# Mutations in a minibinder against a DUF2384 domain-containing protein

The target is a DUF2384 domain-containing protein from an Actinomycetota bacterium.

Target sequence: MDIKMFALTLNKDIKDVKELRNVMGCTRRVFAQISGVSERNVIRWEEKVVKPNSKSQVRLYKIEELCKILIDIFRTQQKISKWLNTSNKSLNGRTPIKQIISAPSVEEGIDNIIDLLDGYKLGIAS

Starting minibinder: QLERLRAIARQIEEEIPEIEEERRKGKKEASDDDDFQIILLAAKLRRLIRKLRRVRRAIARLEQ

Predicted starting complex, target first:
Amino acid sequence: MDIKMFALTLNKDIKDVKELRNVMGCTRRVFAQISGVSERNVIRWEEKVVKPNSKSQVRLYKIEELCKILIDIFRTQQKISKWLNTSNKSLNGRTPIKQIISAPSVEEGIDNIIDLLDGYKLGIAS
Amino acid sequence: QLERLRAIARQIEEEIPEIEEERRKGKKEASDDDDFQIILLAAKLRRLIRKLRRVRRAIARLEQ
């Protein structure tokens, strides 16, 4: 799937959890942690046997925004996954994935990474 | 570049009132189905405000 085409599809309707996870290049277990749900829930979402509830839809919207920025900056899934799993000085040595999981809430954790990436795009020191 | 940051700040400054108006209209209609959209608009607004604050600080530093 073309990453550009994937992003266009997501803008119309956030229905394909598998595509979000494919962009991030992460396991269902890791995706469950950043979404604040069980791994079984992720499996059922990807099999389309259950729809995300309202709280989960907000989290998935934020993950979609994160994926858009990641695609814009890094361009390939391999670079995205590498960056997400590499220790980062701006995060006190945590990986971006670890930063999301360890935040007071997953929403706040995702926002923190979005803000870091927004700073990269703006070319300003944080 | 200072001019690039000023342009970005102007874009964000124009976008914020549009998001606020859209959010106000959604709140007026007071529907359970609209709660999700109101939450998304609030999240988008908070991100834009954070971004504008950082851009303005960068501009101020360059103007010193």

All structures and outcomes described here are computational predictions, not measurements.

## Step 1: E15K

E15K leaves predicted binding essentially unchanged. Neither glutamate nor lysine at this position in the binder's first helix touches the target consistently, so the charge reversal probably has little to act on. The starting design remains the incumbent, the best design so far.

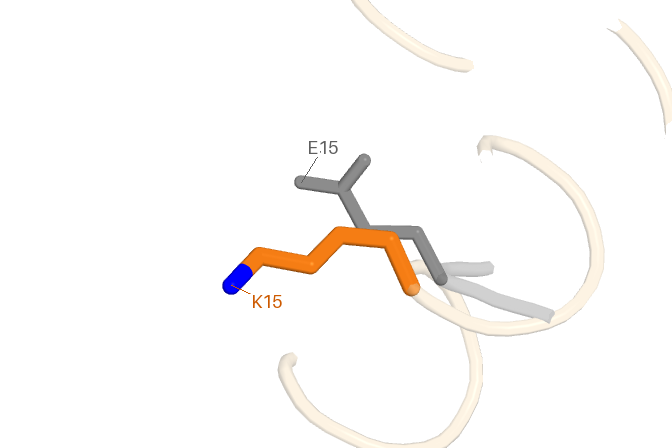
E15K, with the old side chain gray and the new one orange; target residues, blue in these close-ups, are too distant to appear. Throughout, dashed lines are the polar contacts of just the one model drawn; the text goes by what most predictions agree on, which may be fewer bonds.

## Step 2: A42S

With A42S, predicted affinity stays about the same. The mutation adds a hydroxyl group in the binder's second helix, but serine, like alanine, finds no lasting partner on the target. It is not kept.

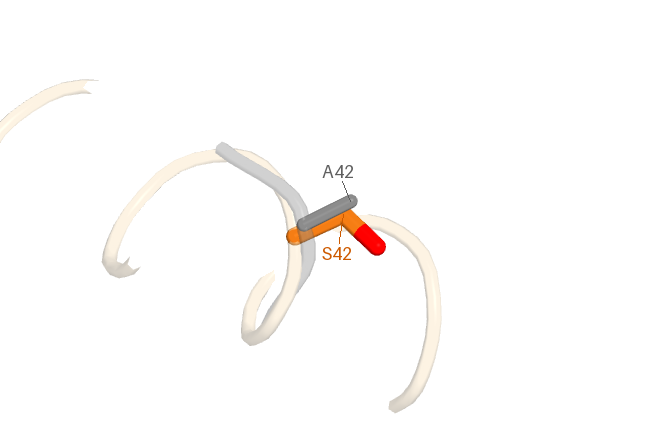
A42S, with no target residue near enough to draw.

## Step 3: I8F + L40N + R61E

I8F + L40N + R61E brings a large predicted loss, and the variant cannot be placed reliably on the target. In the incumbent, binder I8 rests against target L122 and binder L40 against target V58 and Y61, while binder R61 makes no stable contact. Added bulk at 8 or polarity at 40 could disturb these hydrophobic contacts, but the effects cannot be separated.

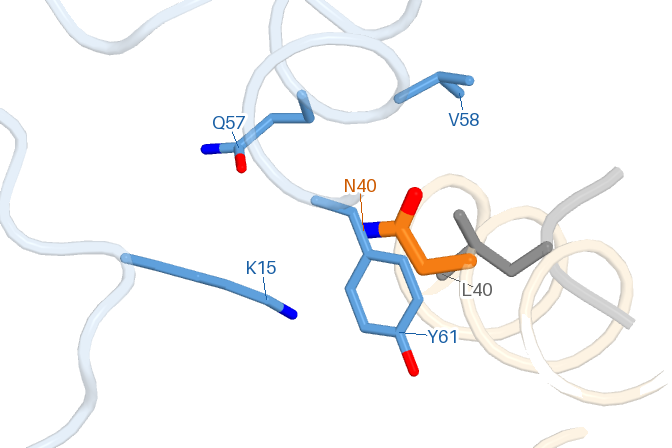
L40N beside target K15, Q57, V58 and Y61.

## Step 4: R4Q

R4Q is predicted to diminish binding sharply, leaving no trustworthy bound arrangement. Binder R4, in the first helix, hydrogen-bonds to the backbone of target L122. Glutamine can also donate hydrogen bonds, but it is shorter and uncharged, and may not reach that far.

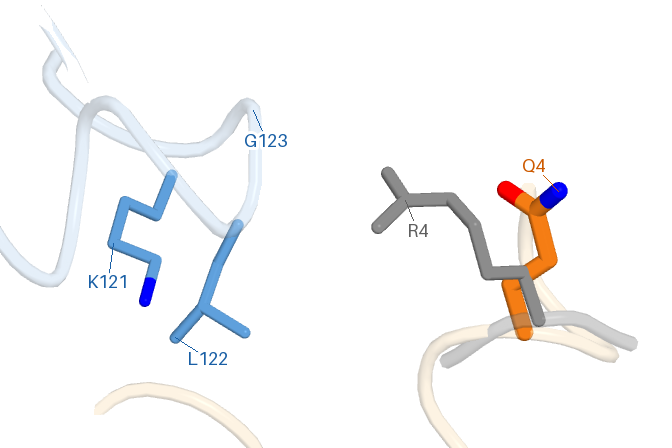
R4Q near target K121, L122 and G123.

## Step 5: R47H

Computed binding goes down steeply with R47H, and the binder's position becomes uncertain. From the second helix, binder R47 forms salt bridges with target E65 and D118 and lies against target I114. Histidine, shorter and mostly neutral, is presumably unable to span these acids or offset their charge.

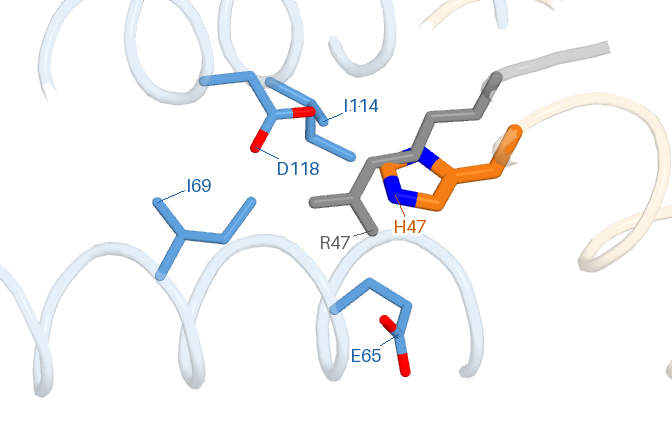
R47H among target E65, I69, I114 and D118.

## Step 6: R4N + A43D + R54Y

R4N + A43D + R54Y makes the modelled interaction weaker. Binder N4 loses the hydrogen bond to the target L122 backbone, again suggesting that a short amide falls short. Binder A43 only grazes target K62, whereas D43 forms a salt bridge with it and touches target Y61, but also approaches the like-charged target D111.

Binder Y54 trades arginine's hydrogen bond to the target D115 backbone for contact with target I124. Lost bonds and repulsion may outweigh the new contacts, though no one mutation can be blamed.

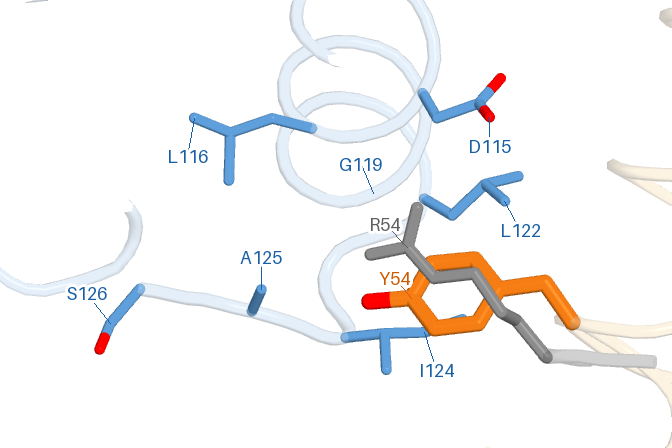
R54Y with target D115, L116, G119, L122, I124, A125 and S126.

## Step 7: R50K

Predicted affinity is far lower with R50K, which yields no dependable model of the complex. Binder R50 lies alongside target D115 and forms a salt bridge with it. Since lysine preserves the charge, the site seems to need arginine's extra reach or its flat guanidinium group, which can engage both oxygens of a carboxylate.

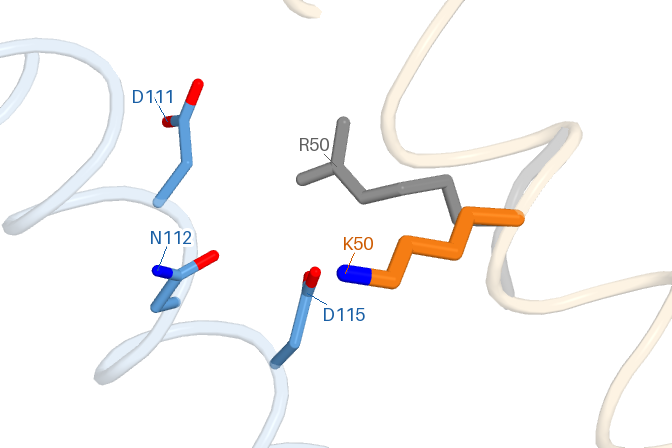
R50K overlaid on the incumbent's pose, near target D111, N112 and D115.

## Step 8: L5T

L5T gives a predicted loss. Binder L5 sits against target I124, a contact that the smaller, more polar threonine does not maintain. The hydrogen bond from binder R4 to the target L122 backbone also disappears, suggesting that leucine helps hold this end of the first helix in place.

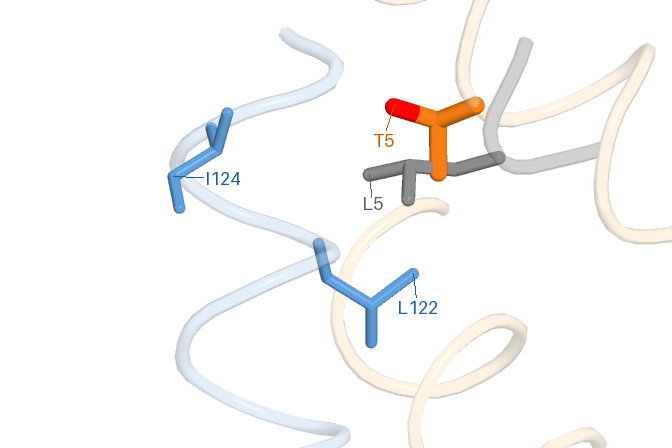
L5T next to target L122 and I124.

## Step 9: R47Q + R50K + R54T

The modelled interaction gets much weaker with R47Q + R50K + R54T, and no convincing docked structure emerges. These binder arginines line one face of the second helix, where they engage target E65, D118 and D115. R50K alone already causes a large predicted loss, so the costs of the other mutations are unknown.

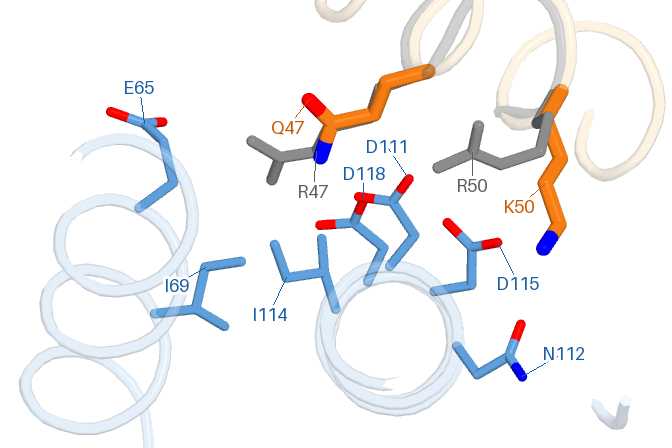
R47Q and R50K superimposed on the incumbent's pose, with target E65, D111, I114, D115 and D118 among the neighbors.

## Step 10: F36Y + R47L + K51F

F36Y + R47L + K51F is predicted to diminish binding greatly, with the binding mode left unresolved. In the incumbent, binder F36 contacts target Q57 and V58, and binder K51 leans on target L122. Leucine at 47 might suit target I114 but cannot form salt bridges. That is a plausible cause, although the new aromatic side chains may contribute.

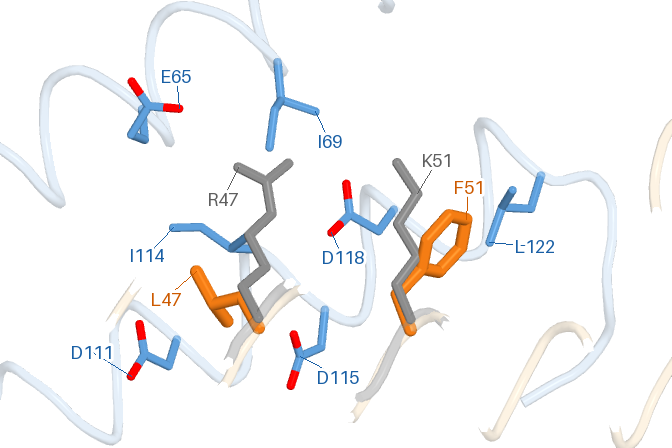
R47L and K51F placed on the incumbent's pose, near target E65, I114, D118 and L122.

## Step 11: I8M + R47Q + R61V

For I8M + R47Q + R61V, computed binding falls a long way and the complex is modelled without confidence. Methionine replaces a branched side chain facing target L122, while binder R61 has no persistent contact to lose. Removing the charge between target E65 and D118 is the likeliest explanation, but R47Q is not isolated here.

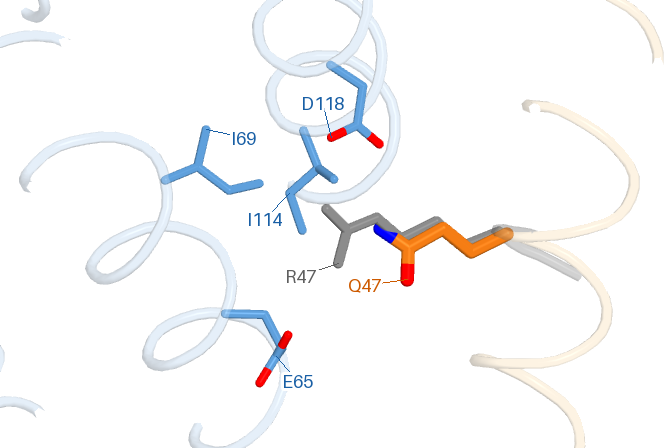
R47Q laid over the incumbent's pose, beside target E65, I69, I114 and D118.

## Step 12: R4Q + F36D + R47S

A large predicted loss follows R4Q + F36D + R47S, again without a credible placement. The mutations remove the arginine bonded to the target L122 backbone, the ring against target Q57 and V58, and the arginine between target E65 and D118. R4Q has a similar effect by itself, so this step says little about the other two.

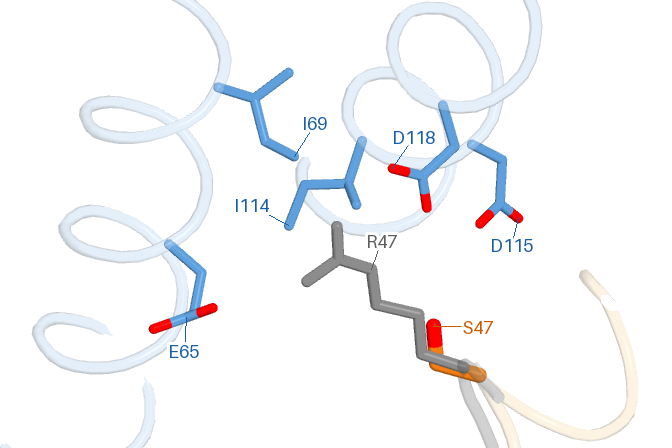
R47S mapped onto the incumbent's pose, with target E65, I69, I114, D115 and D118.

## Step 13: F36M + I39L + L40N

F36M + I39L + L40N is predicted to boost binding, and the variant becomes the incumbent. All three mutations lie early in the binder's second helix. M36 keeps the contact with target Q57 and exchanges target V58 for N11. Binder L39 rests on target V58, as isoleucine does. Binder N40 retains target Y61 and touches target L10 in place of V58.

This region may fit better with less hydrophobic bulk, but the contacts alone do not explain the gain or assign it to one mutation. L40N, also present in step 3, is evidently acceptable in this combination.

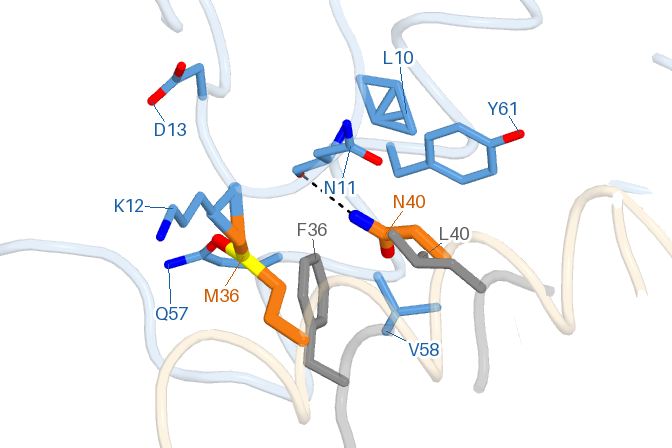
F36M and L40N with target L10, N11, K12, D13, Q57, V58 and Y61.

## Step 14: A58G

Predicted affinity is lower with A58G, so the incumbent stands. The methyl group of binder A58 touches target I124, and glycine gives up that contact. Its flexibility may also loosen the end of the second helix.

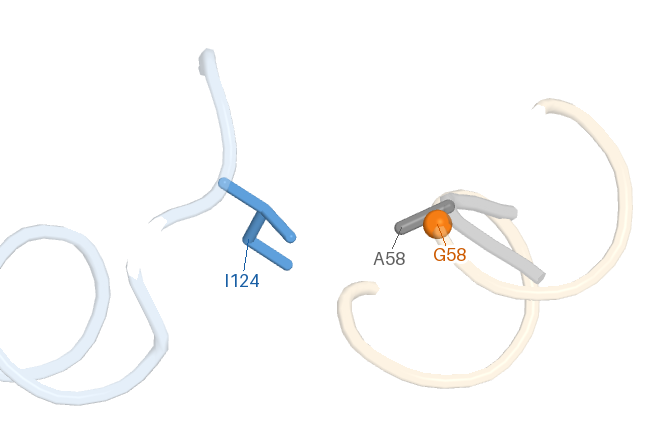
A58G opposite target I124.

## Step 15: K28A

K28A makes no appreciable difference to computed binding and is not carried forward. Neither lysine nor alanine at this first-helix position engages the target steadily, which probably explains the tolerance.

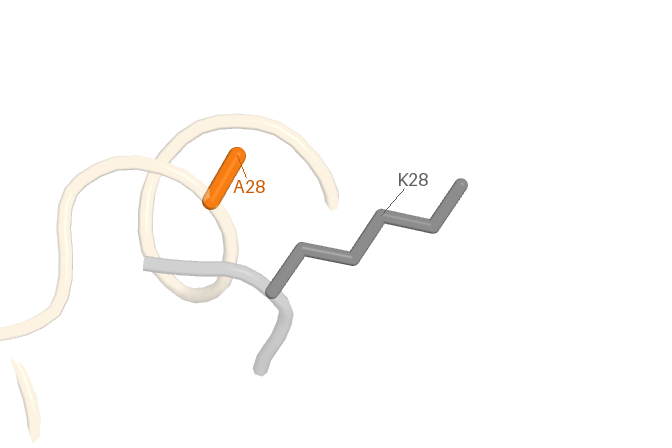
K28A, with no target residue within drawing range.

## Step 16: M36D

M36D yields a predicted gain and is adopted into the incumbent. Binder M36 touches target N11 and Q57; aspartate keeps Q57, leaves N11 and hydrogen-bonds to target S54. Nearby, binder D33 gains a salt bridge with target K51.

A short hydrogen-bond acceptor appears to suit this polar patch, and may settle the start of the second helix so that D33 can pair. The aspartate at 36 is therefore unlikely to be the main problem in step 12, although its neighbors differ there.

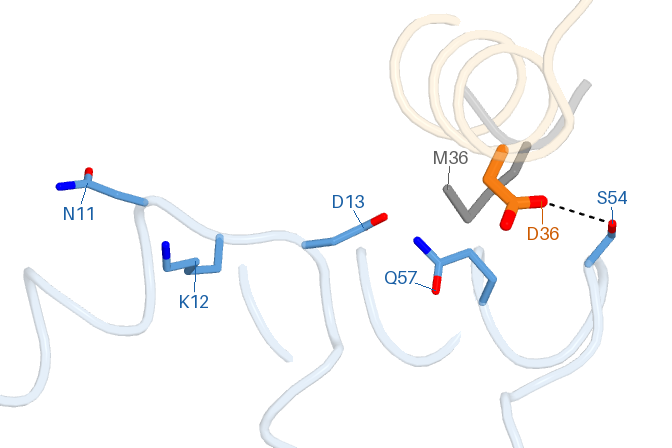
M36D near target N11, K12, D13, S54 and Q57.

## Step 17: R47S

R47S sends computed binding far below the incumbent's, and the binder no longer has a well-defined position. Serine is too small and lacks the charge to replace arginine's contacts with target E65, I114 and D118. The improvements around positions 36 to 40 apparently cannot compensate, and the mutation is discarded.

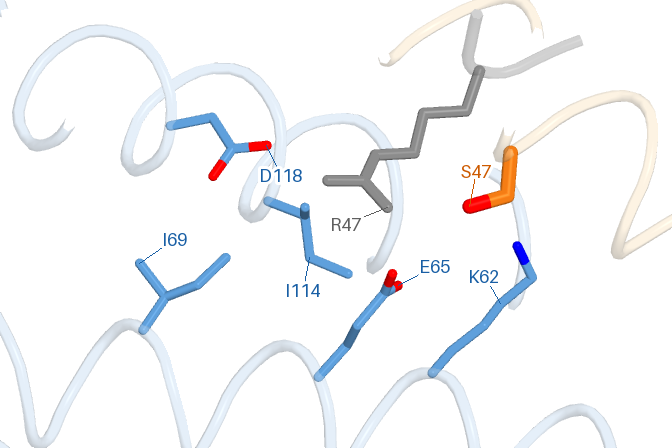
R47S set on the incumbent's pose, among target K62, E65, I69, I114 and D118.

## The final design

The best design comes from step 16 and carries F36D + I39L + L40N relative to the start. Its predicted affinity is much higher, and its interface is modelled with confidence.

Final sequence: QLERLRAIARQIEEEIPEIEEERRKGKKEASDDDDDQILNLAAKLRRLIRKLRRVRRAIARLEQ

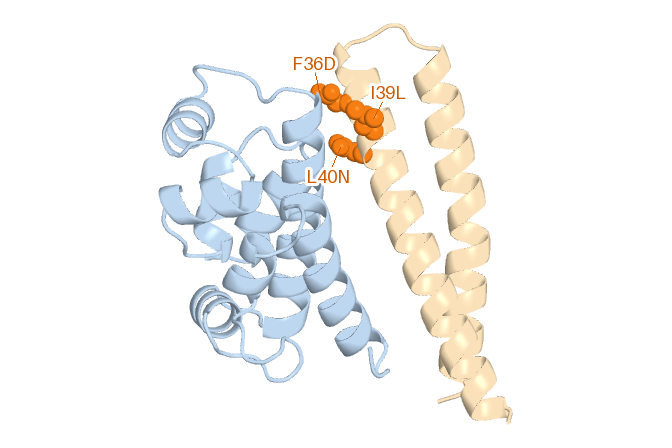
The final complex, with the target pale blue, the binder pale orange and side chains that differ from the start as orange spheres.

## What the target wants from a binder

The predictions favor arginines facing the target's acidic patch. Binder R47 pairs with target E65 and D118, and in the final design binder R50 pairs with target D111 and D115. Histidine or serine at 47, or even lysine at 50, brings a large predicted loss. Binder R54 adds a hydrogen bond to the target D115 backbone, though it is never mutated alone.

Near the target's C-terminus, the models favor arginine at binder position 4 for the L122 backbone, surrounded by nonpolar contacts. Binder I8, V55 and K51 lie against target L122, while binder L5 and A58 cover target I124. Shrinking L5 or A58, or putting a shorter amide at 4, is best avoided.

Early in the second helix, the favored surface is more polar. Binder D36 bonds to target S54 and binder D33 pairs with target K51, while binder L39 covers target V58 and binder N40 and A43 meet target Y61. This is the only region where mutations yield predicted gains; those at binder positions 15, 28 and 42, which lack lasting target contacts, change little.